Student: The target is an Hsp20/alpha crystallin family protein from Myxococcota.

Target sequence: MRDPKNPFADRVERGAPRGSGSAALDVLVTPDQYLIEVDLPGVMIEDVELTIEDGELTIRAVRKRADQNAPRKDYAFLERKFGEVTRTIALPGVFGAVLAKTLANGVLTIAVGRQGTHEQLS

Starting minibinder: PSFFTRIARMIEDATITEQNLENLLRAYRSQPPDRYPPEIRFLIELAEERLRELRRERRRRERAQ

Modelled complex:
């Protein structure tokens, strides 16, 4: 069941809903770090919270509507999604600390350290 | 783009903080210096320069207050 080239596929499907395009993410894995890229269009970095608990990373964000005063009846279309966006992932290694996060061009980038899995498993 | 290109972009991004750069440097310097691949050495140098830049900007703001 475990795919060596995609070691986190099973945990991703169990740990978080597959989101709309706004919650889609990729994880790049190296021996020392995870690099996670998340589609969060319209989100500001100060409205992003990251937590690591029980071997899971949770990404919480809020997408705020820019024109808050327009009444609903004035929209011909009202399809954009706003409010809270949450994604939780579990990866097969051991999460270290969040090292850095940045948000540019609607993409949140997160660098997370990895502990040496061999020595941690001994 | 490669993992190293993606980290370089983070280092140069306007939203990076002094603490983020300090965390990245601590992570990369966990090995003896003679074991750094050229790409890691480049990232260390880039992060050090960026950190100096942010520290200068913070000191200017504090002096102006």
């Amino acid at each position: 069941m475990r795919d060596p080239k995609n070691p986190f596929a099973d945990r991703v499907e169990r740990g978080a809903p597959r989101g709309s395009g706004s919650a889609a993410l990729d994880v790049l894995v190296t021996p020392d770090q995870y690099l996670i890229e998340v589609d969060l269009p319209g989100v500001m970095i100060e409205d992003v919270e990251l937590t690591i608990e029980d071997g899971e990373l949770t990404i919480r964000a809020v997408r705020k509507r820019a024109d808050q005063n327009a009444p609903r009846k004035d929209y011909a279309f009202l399809e954009r999604k706003f409010g809270e966006v949450t994604r939780t992932i579990a990866l097969p290694g051991v999460f270290g600390a969040v090292l850095a996060k940045t948000l540019a061009n609607g993409v949140l980038t997160i660098a997370v350290g990895r502990q040496g899995t061999h020595e941690q498993l001994s | 783009p490669s993992f190293f290109t993606r980290i370089a972009r983070m280092i140069e991004d306007a939203t990076i903080t002094e603490q983020n750069l300090e965390n990245l440097l601590r992570a990369y310097r966990s090995q003896p210096p003679d074991r750094y691949p050229p790409e890691i050495r480049f990232l260390i140098e880039l992060a050090e320069e960026r950190l100096r830049e942010l520290r200068r900007e913070r000191r200017r703001r504090e002096r102006a207050q």

All structures and binding changes here are computed, not measured.

With valine in place of the binder's Phe3, tyrosine in place of Ile7 and arginine in place of Met10, is this variant a poorer binder?

Tutor: Yes, it is predicted to be far poorer, with no reliable pose. Met10 originally lies against target strand residues Ala100 to Thr102 and Thr109 to Ala111, where a charge probably fits badly. Valine may also cover less of Phe3's site around target Leu28 and Leu35.

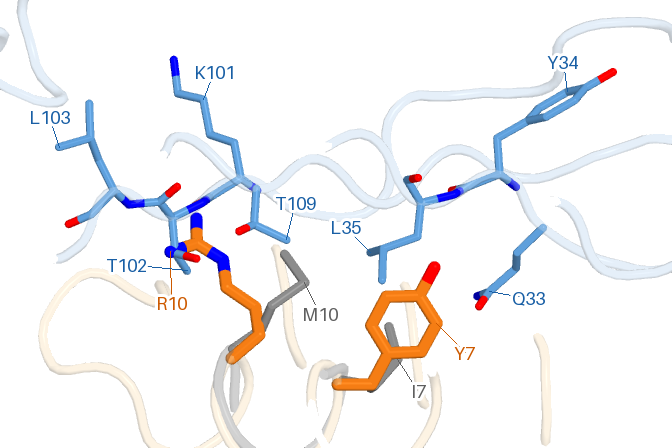
Arginine replacing Met10 and tyrosine replacing Ile7, overlaid on the earlier pose near target Leu35 and Thr102, with old side chains gray, new ones orange and target residues blue. Only one of the repeated predictions is pictured each time, with dashes for its possible hydrogen bonds; some don't hold up in repeat predictions, and the text doesn't count them.

Student: Suppose we put valine in place of Ile7, aspartate in place of Asn23 and leucine in place of Tyr28. What happens to binding?

Tutor: It is expected to weaken sharply, leaving the pose uncertain. Asn23 and Tyr28 originally hydrogen-bond to the target's Leu99 backbone and Gln33, respectively, and both bonds may be lost.

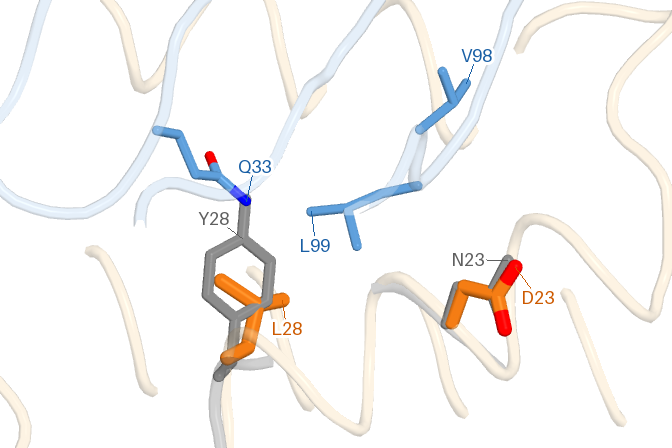
Aspartate replacing Asn23 and leucine replacing Tyr28, overlaid near target Gln33 and Leu99.

Student: Assume serine in place of Asp13, aspartate in place of Ala27 and lysine in place of Tyr36. Is binding predicted to drop?

Tutor: No, it's predicted to rise, and this becomes the working design. Asp27 keeps alanine's contact with target Leu99 and adds a hydrogen bond to Gln33. Target Asp32 gains packing from binder Gln31 and a salt bridge from binder Arg35. Position 13 still touches target Thr102, and position 36 makes no lasting contact. No single mutation can claim the credit.

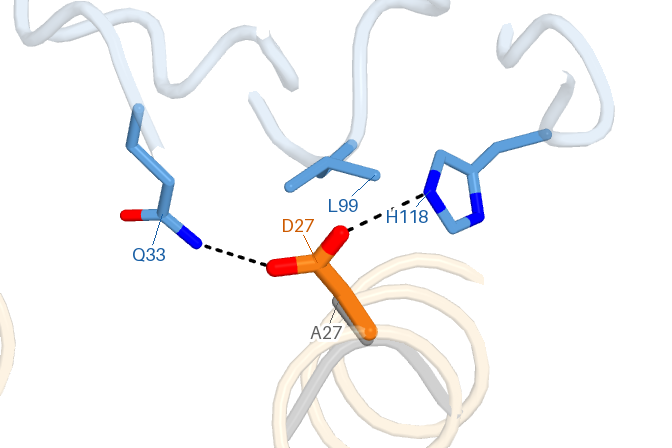
Aspartate replacing Ala27, near target Gln33 and Leu99.

Student: Does lysine in place of Arg6, with glutamate in place of Leu24 and glutamine in place of Arg26, make a poorer binder?

Tutor: Yes, a much poorer one in the predictions, without a dependable pose. Leu24 rests on target Leu99 and Ala100, nonpolar neighbours that probably disfavor glutamate. Lysine may also disturb Arg6's salt bridge to target Glu37.

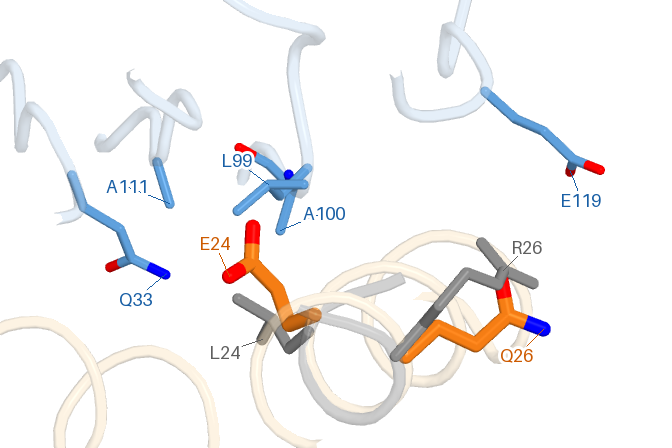
Glutamate replacing Leu24 and glutamine replacing Arg26, overlaid near target Leu99 and Ala100.

Student: What would happen with isoleucine in place of Leu24 and glutamate in place of Arg35?

Tutor: Predicted binding weakens greatly. Ile24 keeps target Ala100 but loses Leu99, and Glu35 loses the salt bridge to target Asp32, whose charge it now shares. Binder Asp27's hydrogen bond also disappears.

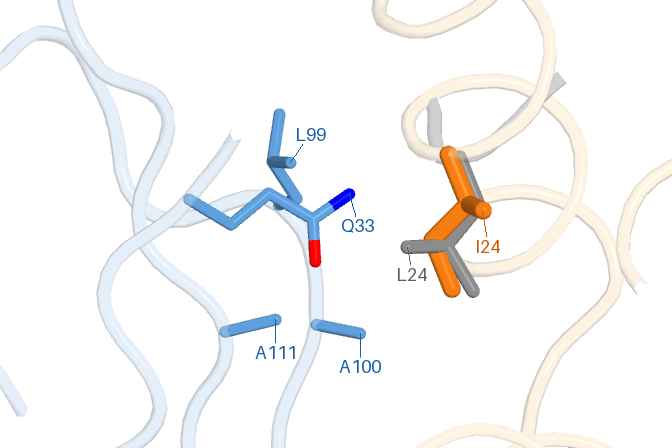
Isoleucine replacing Leu24, near target Leu99 and Ala100.

Student: Assume valine in place of Met10, alanine in place of Asn20 and phenylalanine in place of Tyr28. Does binding drop?

Tutor: Yes, it's predicted to drop steeply, and no clear pose emerges. Valine may be too short for methionine's site, while alanine may reduce Asn20's packing against target Ala100.

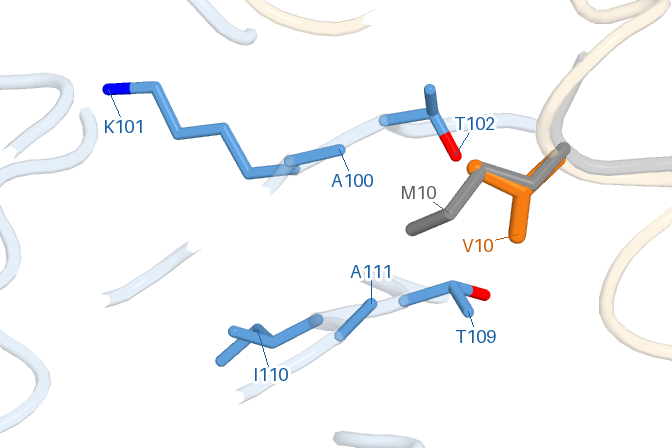
Valine replacing Met10, overlaid near target Ala100, Thr102 and Ala111.

Student: Is the variant with tryptophan in place of Phe3 and lysine in place of Met10 a poorer binder?

Tutor: Yes, far poorer as modelled, with its placement unresolved. Lysine is flexible like methionine but would bring charge into a closely packed site, and tryptophan may crowd Phe3's patch.

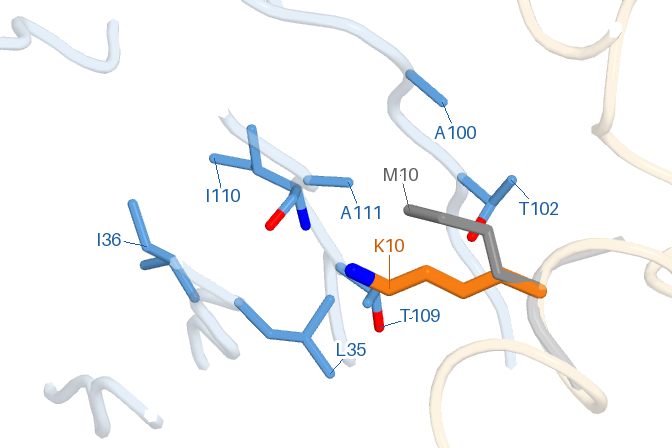
Lysine replacing Met10, overlaid near target Leu35, Thr102 and Ala111.

Student: Suppose we introduce glutamate in place of Gln19, leucine in place of Tyr28 and tyrosine in place of Lys36. What follows?

Tutor: Binding is expected to weaken severely, with no trustworthy pose. Of the three original residues, only Tyr28 consistently touches the target, at Gln33, so losing its ring is a plausible cause.

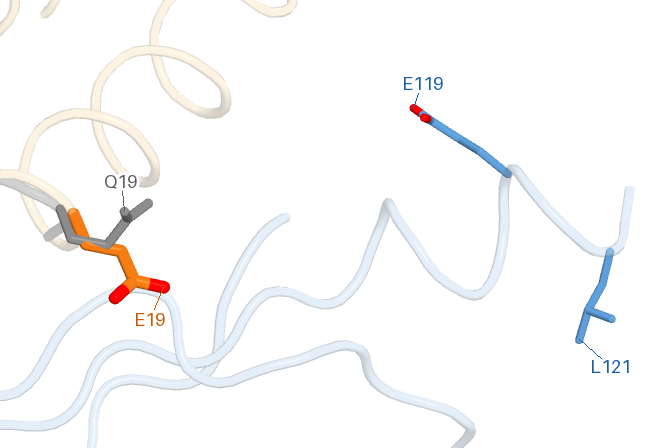
Glutamate replacing Gln19, with target Glu119 and Leu121.

Student: With leucine in place of Thr15 and arginine in place of Tyr28, is binding predicted to drop?

Tutor: Yes, the predicted drop is large and the pose doubtful. Thr15 touches target Ile45 and hydrogen-bonds to the Leu103 backbone. Leucine has no hydroxyl, which may matter, though Tyr28's ring is gone too.

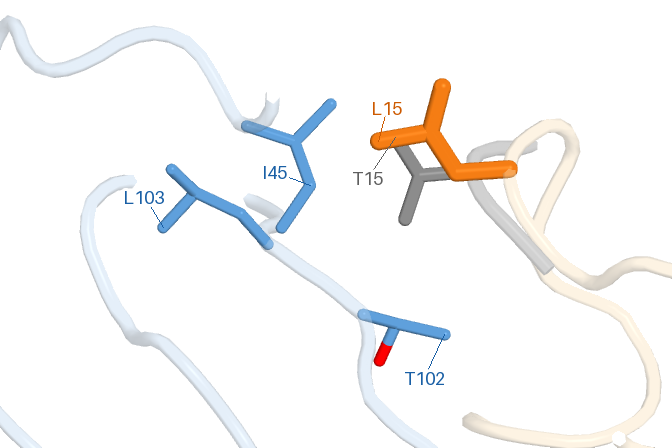
Leucine replacing Thr15, near target Ile45 and Leu103.

Student: Is the binder poorer with leucine in place of Phe3 and methionine in place of Asn20?

Tutor: Yes, it is computed to be much poorer and cannot be placed reliably. Phe3 spans target Leu28, Thr30, Gln33 and Leu35, perhaps too broad a surface for leucine. Methionine may also fit poorly beside target Ala100.

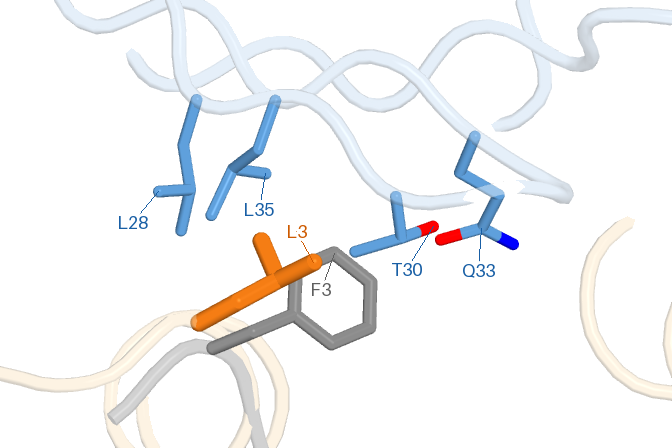
Leucine replacing Phe3, overlaid near target Leu28, Thr30 and Leu35.

Student: Suppose there were histidine in place of Phe4 and lysine in place of Gln31. How would binding respond?

Tutor: It is predicted to improve, and both mutations join the working design. Lys31 keeps glutamine's packing against target Asp32 and adds a salt bridge, a plausible source of the gain, since position 4 makes no stable contact either way. Binder Phe3 also reaches target Tyr34, Arg6 reaches target Leu28, and Tyr28 regains a hydrogen bond to target Gln33.

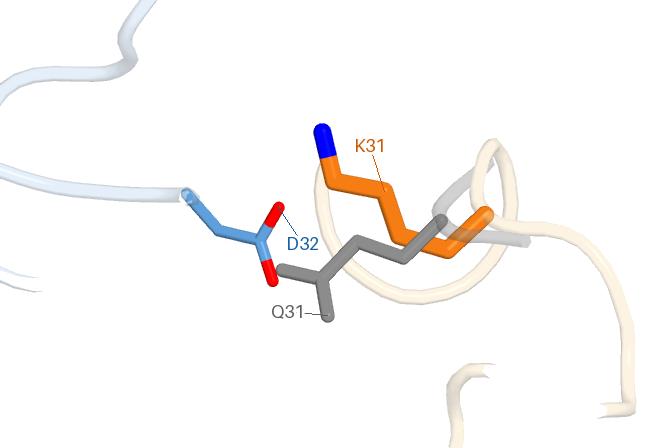
Lysine replacing Gln31, near target Asp32.

Student: Assume glutamate in place of Asn20, alanine in place of Leu21 and phenylalanine in place of Asp27. Does binding fall?

Tutor: No, it's predicted to rise, so all three carry forward. Where Asp27 rests against target Leu99, the broader Phe27 also covers target Asp32 and Gln33. Glu20 retains target Ala100 and adds a hydrogen bond to the Lys101 backbone, while position 21 stays out of regular contact. The gains apparently outweigh Phe3 losing target Tyr34 and Lys31 losing its packing against target Asp32.

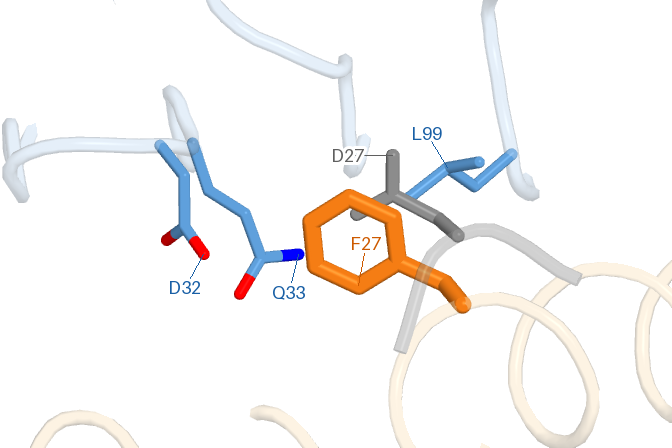
Phenylalanine replacing Asp27, near target Asp32, Gln33 and Leu99.

Student: Is a variant with phenylalanine in place of both Met10 and Thr15, and leucine in place of Phe27, a poorer binder?

Tutor: Yes, far poorer by prediction, with no settled pose. Rigid rings may not fit the sites of Met10 and Thr15, and leucine may cover less than Phe27.

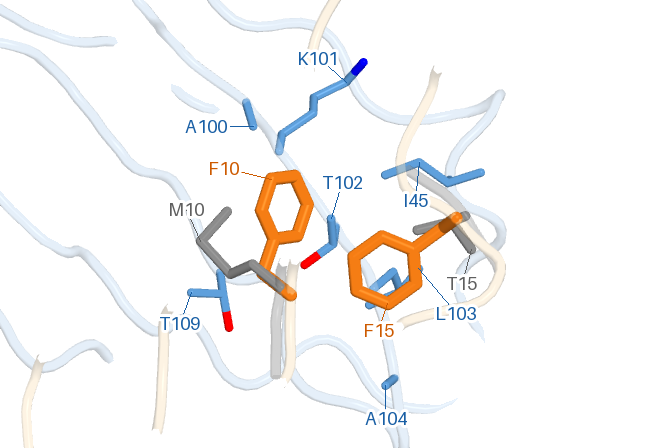
Phenylalanines replacing Met10 and Thr15, overlaid near target Ile45, Thr102 and Leu103.

Student: What if we put aspartate in place of Ser13, asparagine in place of Glu20 and isoleucine in place of Lys36?

Tutor: Modelled binding weakens greatly, and the pose is uncertain. Glu20's bond to target Lys101 may be lost, but Asp13 and Asn20 both make contacts in the starting binder, so contacts don't explain so large a fall.

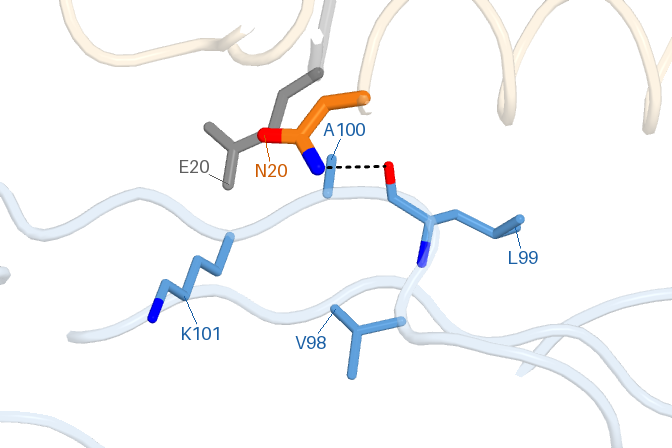
Asparagine replacing Glu20, near target Ala100 and Lys101.

Student: Assume arginine in place of Ser13, isoleucine in place of Thr15 and tyrosine in place of Phe27. Is a drop predicted?

Tutor: Yes, a steep one is predicted, without a convincing pose. Arginine may crowd serine's spot on target Thr102, isoleucine removes a hydroxyl, and tyrosine adds one to a packed ring. Their effects can't be separated.

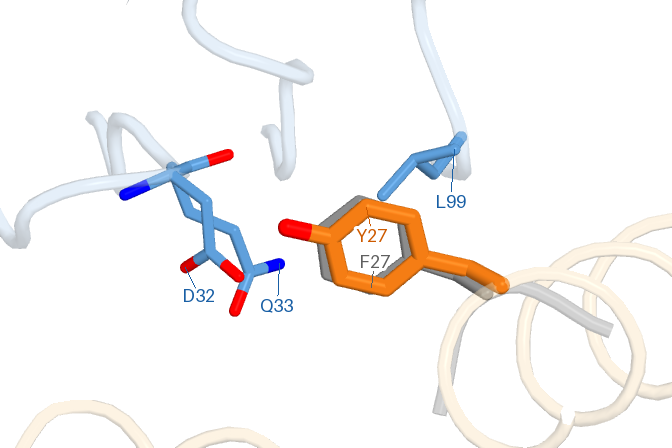
Tyrosine replacing Phe27, overlaid near target Asp32, Gln33 and Leu99.

Student: Is the binder poorer with alanine in place of Ile7, isoleucine in place of Thr15 and glutamine in place of Glu20?

Tutor: Yes, it is predicted to be far poorer. Ile15 touches target Ile45, Thr102 and Leu103 but loses the backbone hydrogen bond, suggesting that extra packing cannot replace it. Gln20 keeps glutamate's contacts. Ala7 grazes less of the target than isoleucine, however, and binder Tyr28 loses its packing against target Gln33.

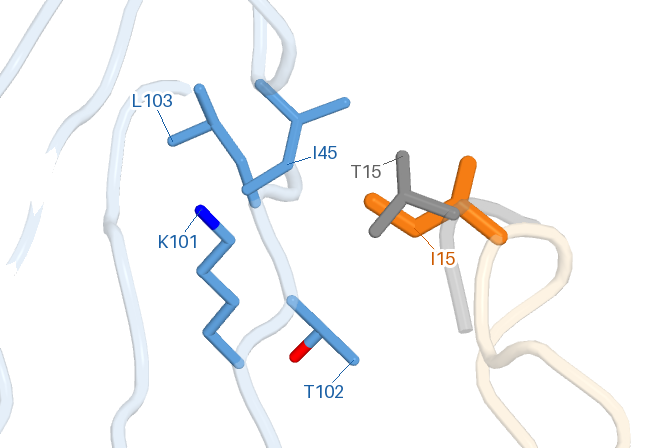
Isoleucine replacing Thr15, near target Ile45, Thr102 and Leu103.

Student: Which design is best overall?

Tutor: The working design carrying His4, Ser13, Glu20, Ala21, Phe27, Lys31 and Lys36. It is predicted to bind far better than the start, with a confidently modelled interface.

Its sequence: PSFHTRIARMIESATITEQEAENLLRFYRSKPPDRKPPEIRFLIELAEERLRELRRERRRRERAQ

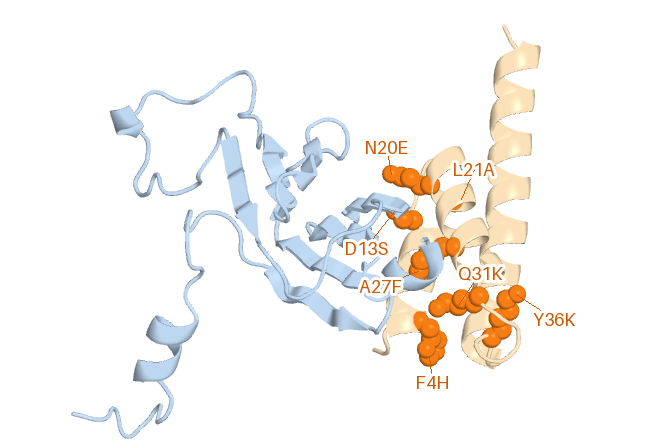
The final complex, with the target pale blue, the binder pale orange and side chains differing from the start as orange spheres.

Student: What does this target want from a binder?

Tutor: The predictions favor nonpolar coverage of its strands: aromatic Phe3 over target Leu28 and Leu35, flexible, uncharged Met10 against target Ala100 and Ala111, and Leu24 on target Leu99. The rings of Phe27 and Tyr28 cover target Gln33.

They also favor polar partners for the target's backbone, with binder Thr15, Glu20 and Asn23 bonding to Leu103, Lys101 and Leu99, respectively. Positive Arg6 and Lys31 pair with the target's Glu37 and Asp32.

They argue against charge at binder positions 10 and 24, an acid at 35, nonpolar replacements for Thr15, and exchanging Phe3, Met10 or Tyr28. Because every variant combines mutations, each of these preferences remains an inference.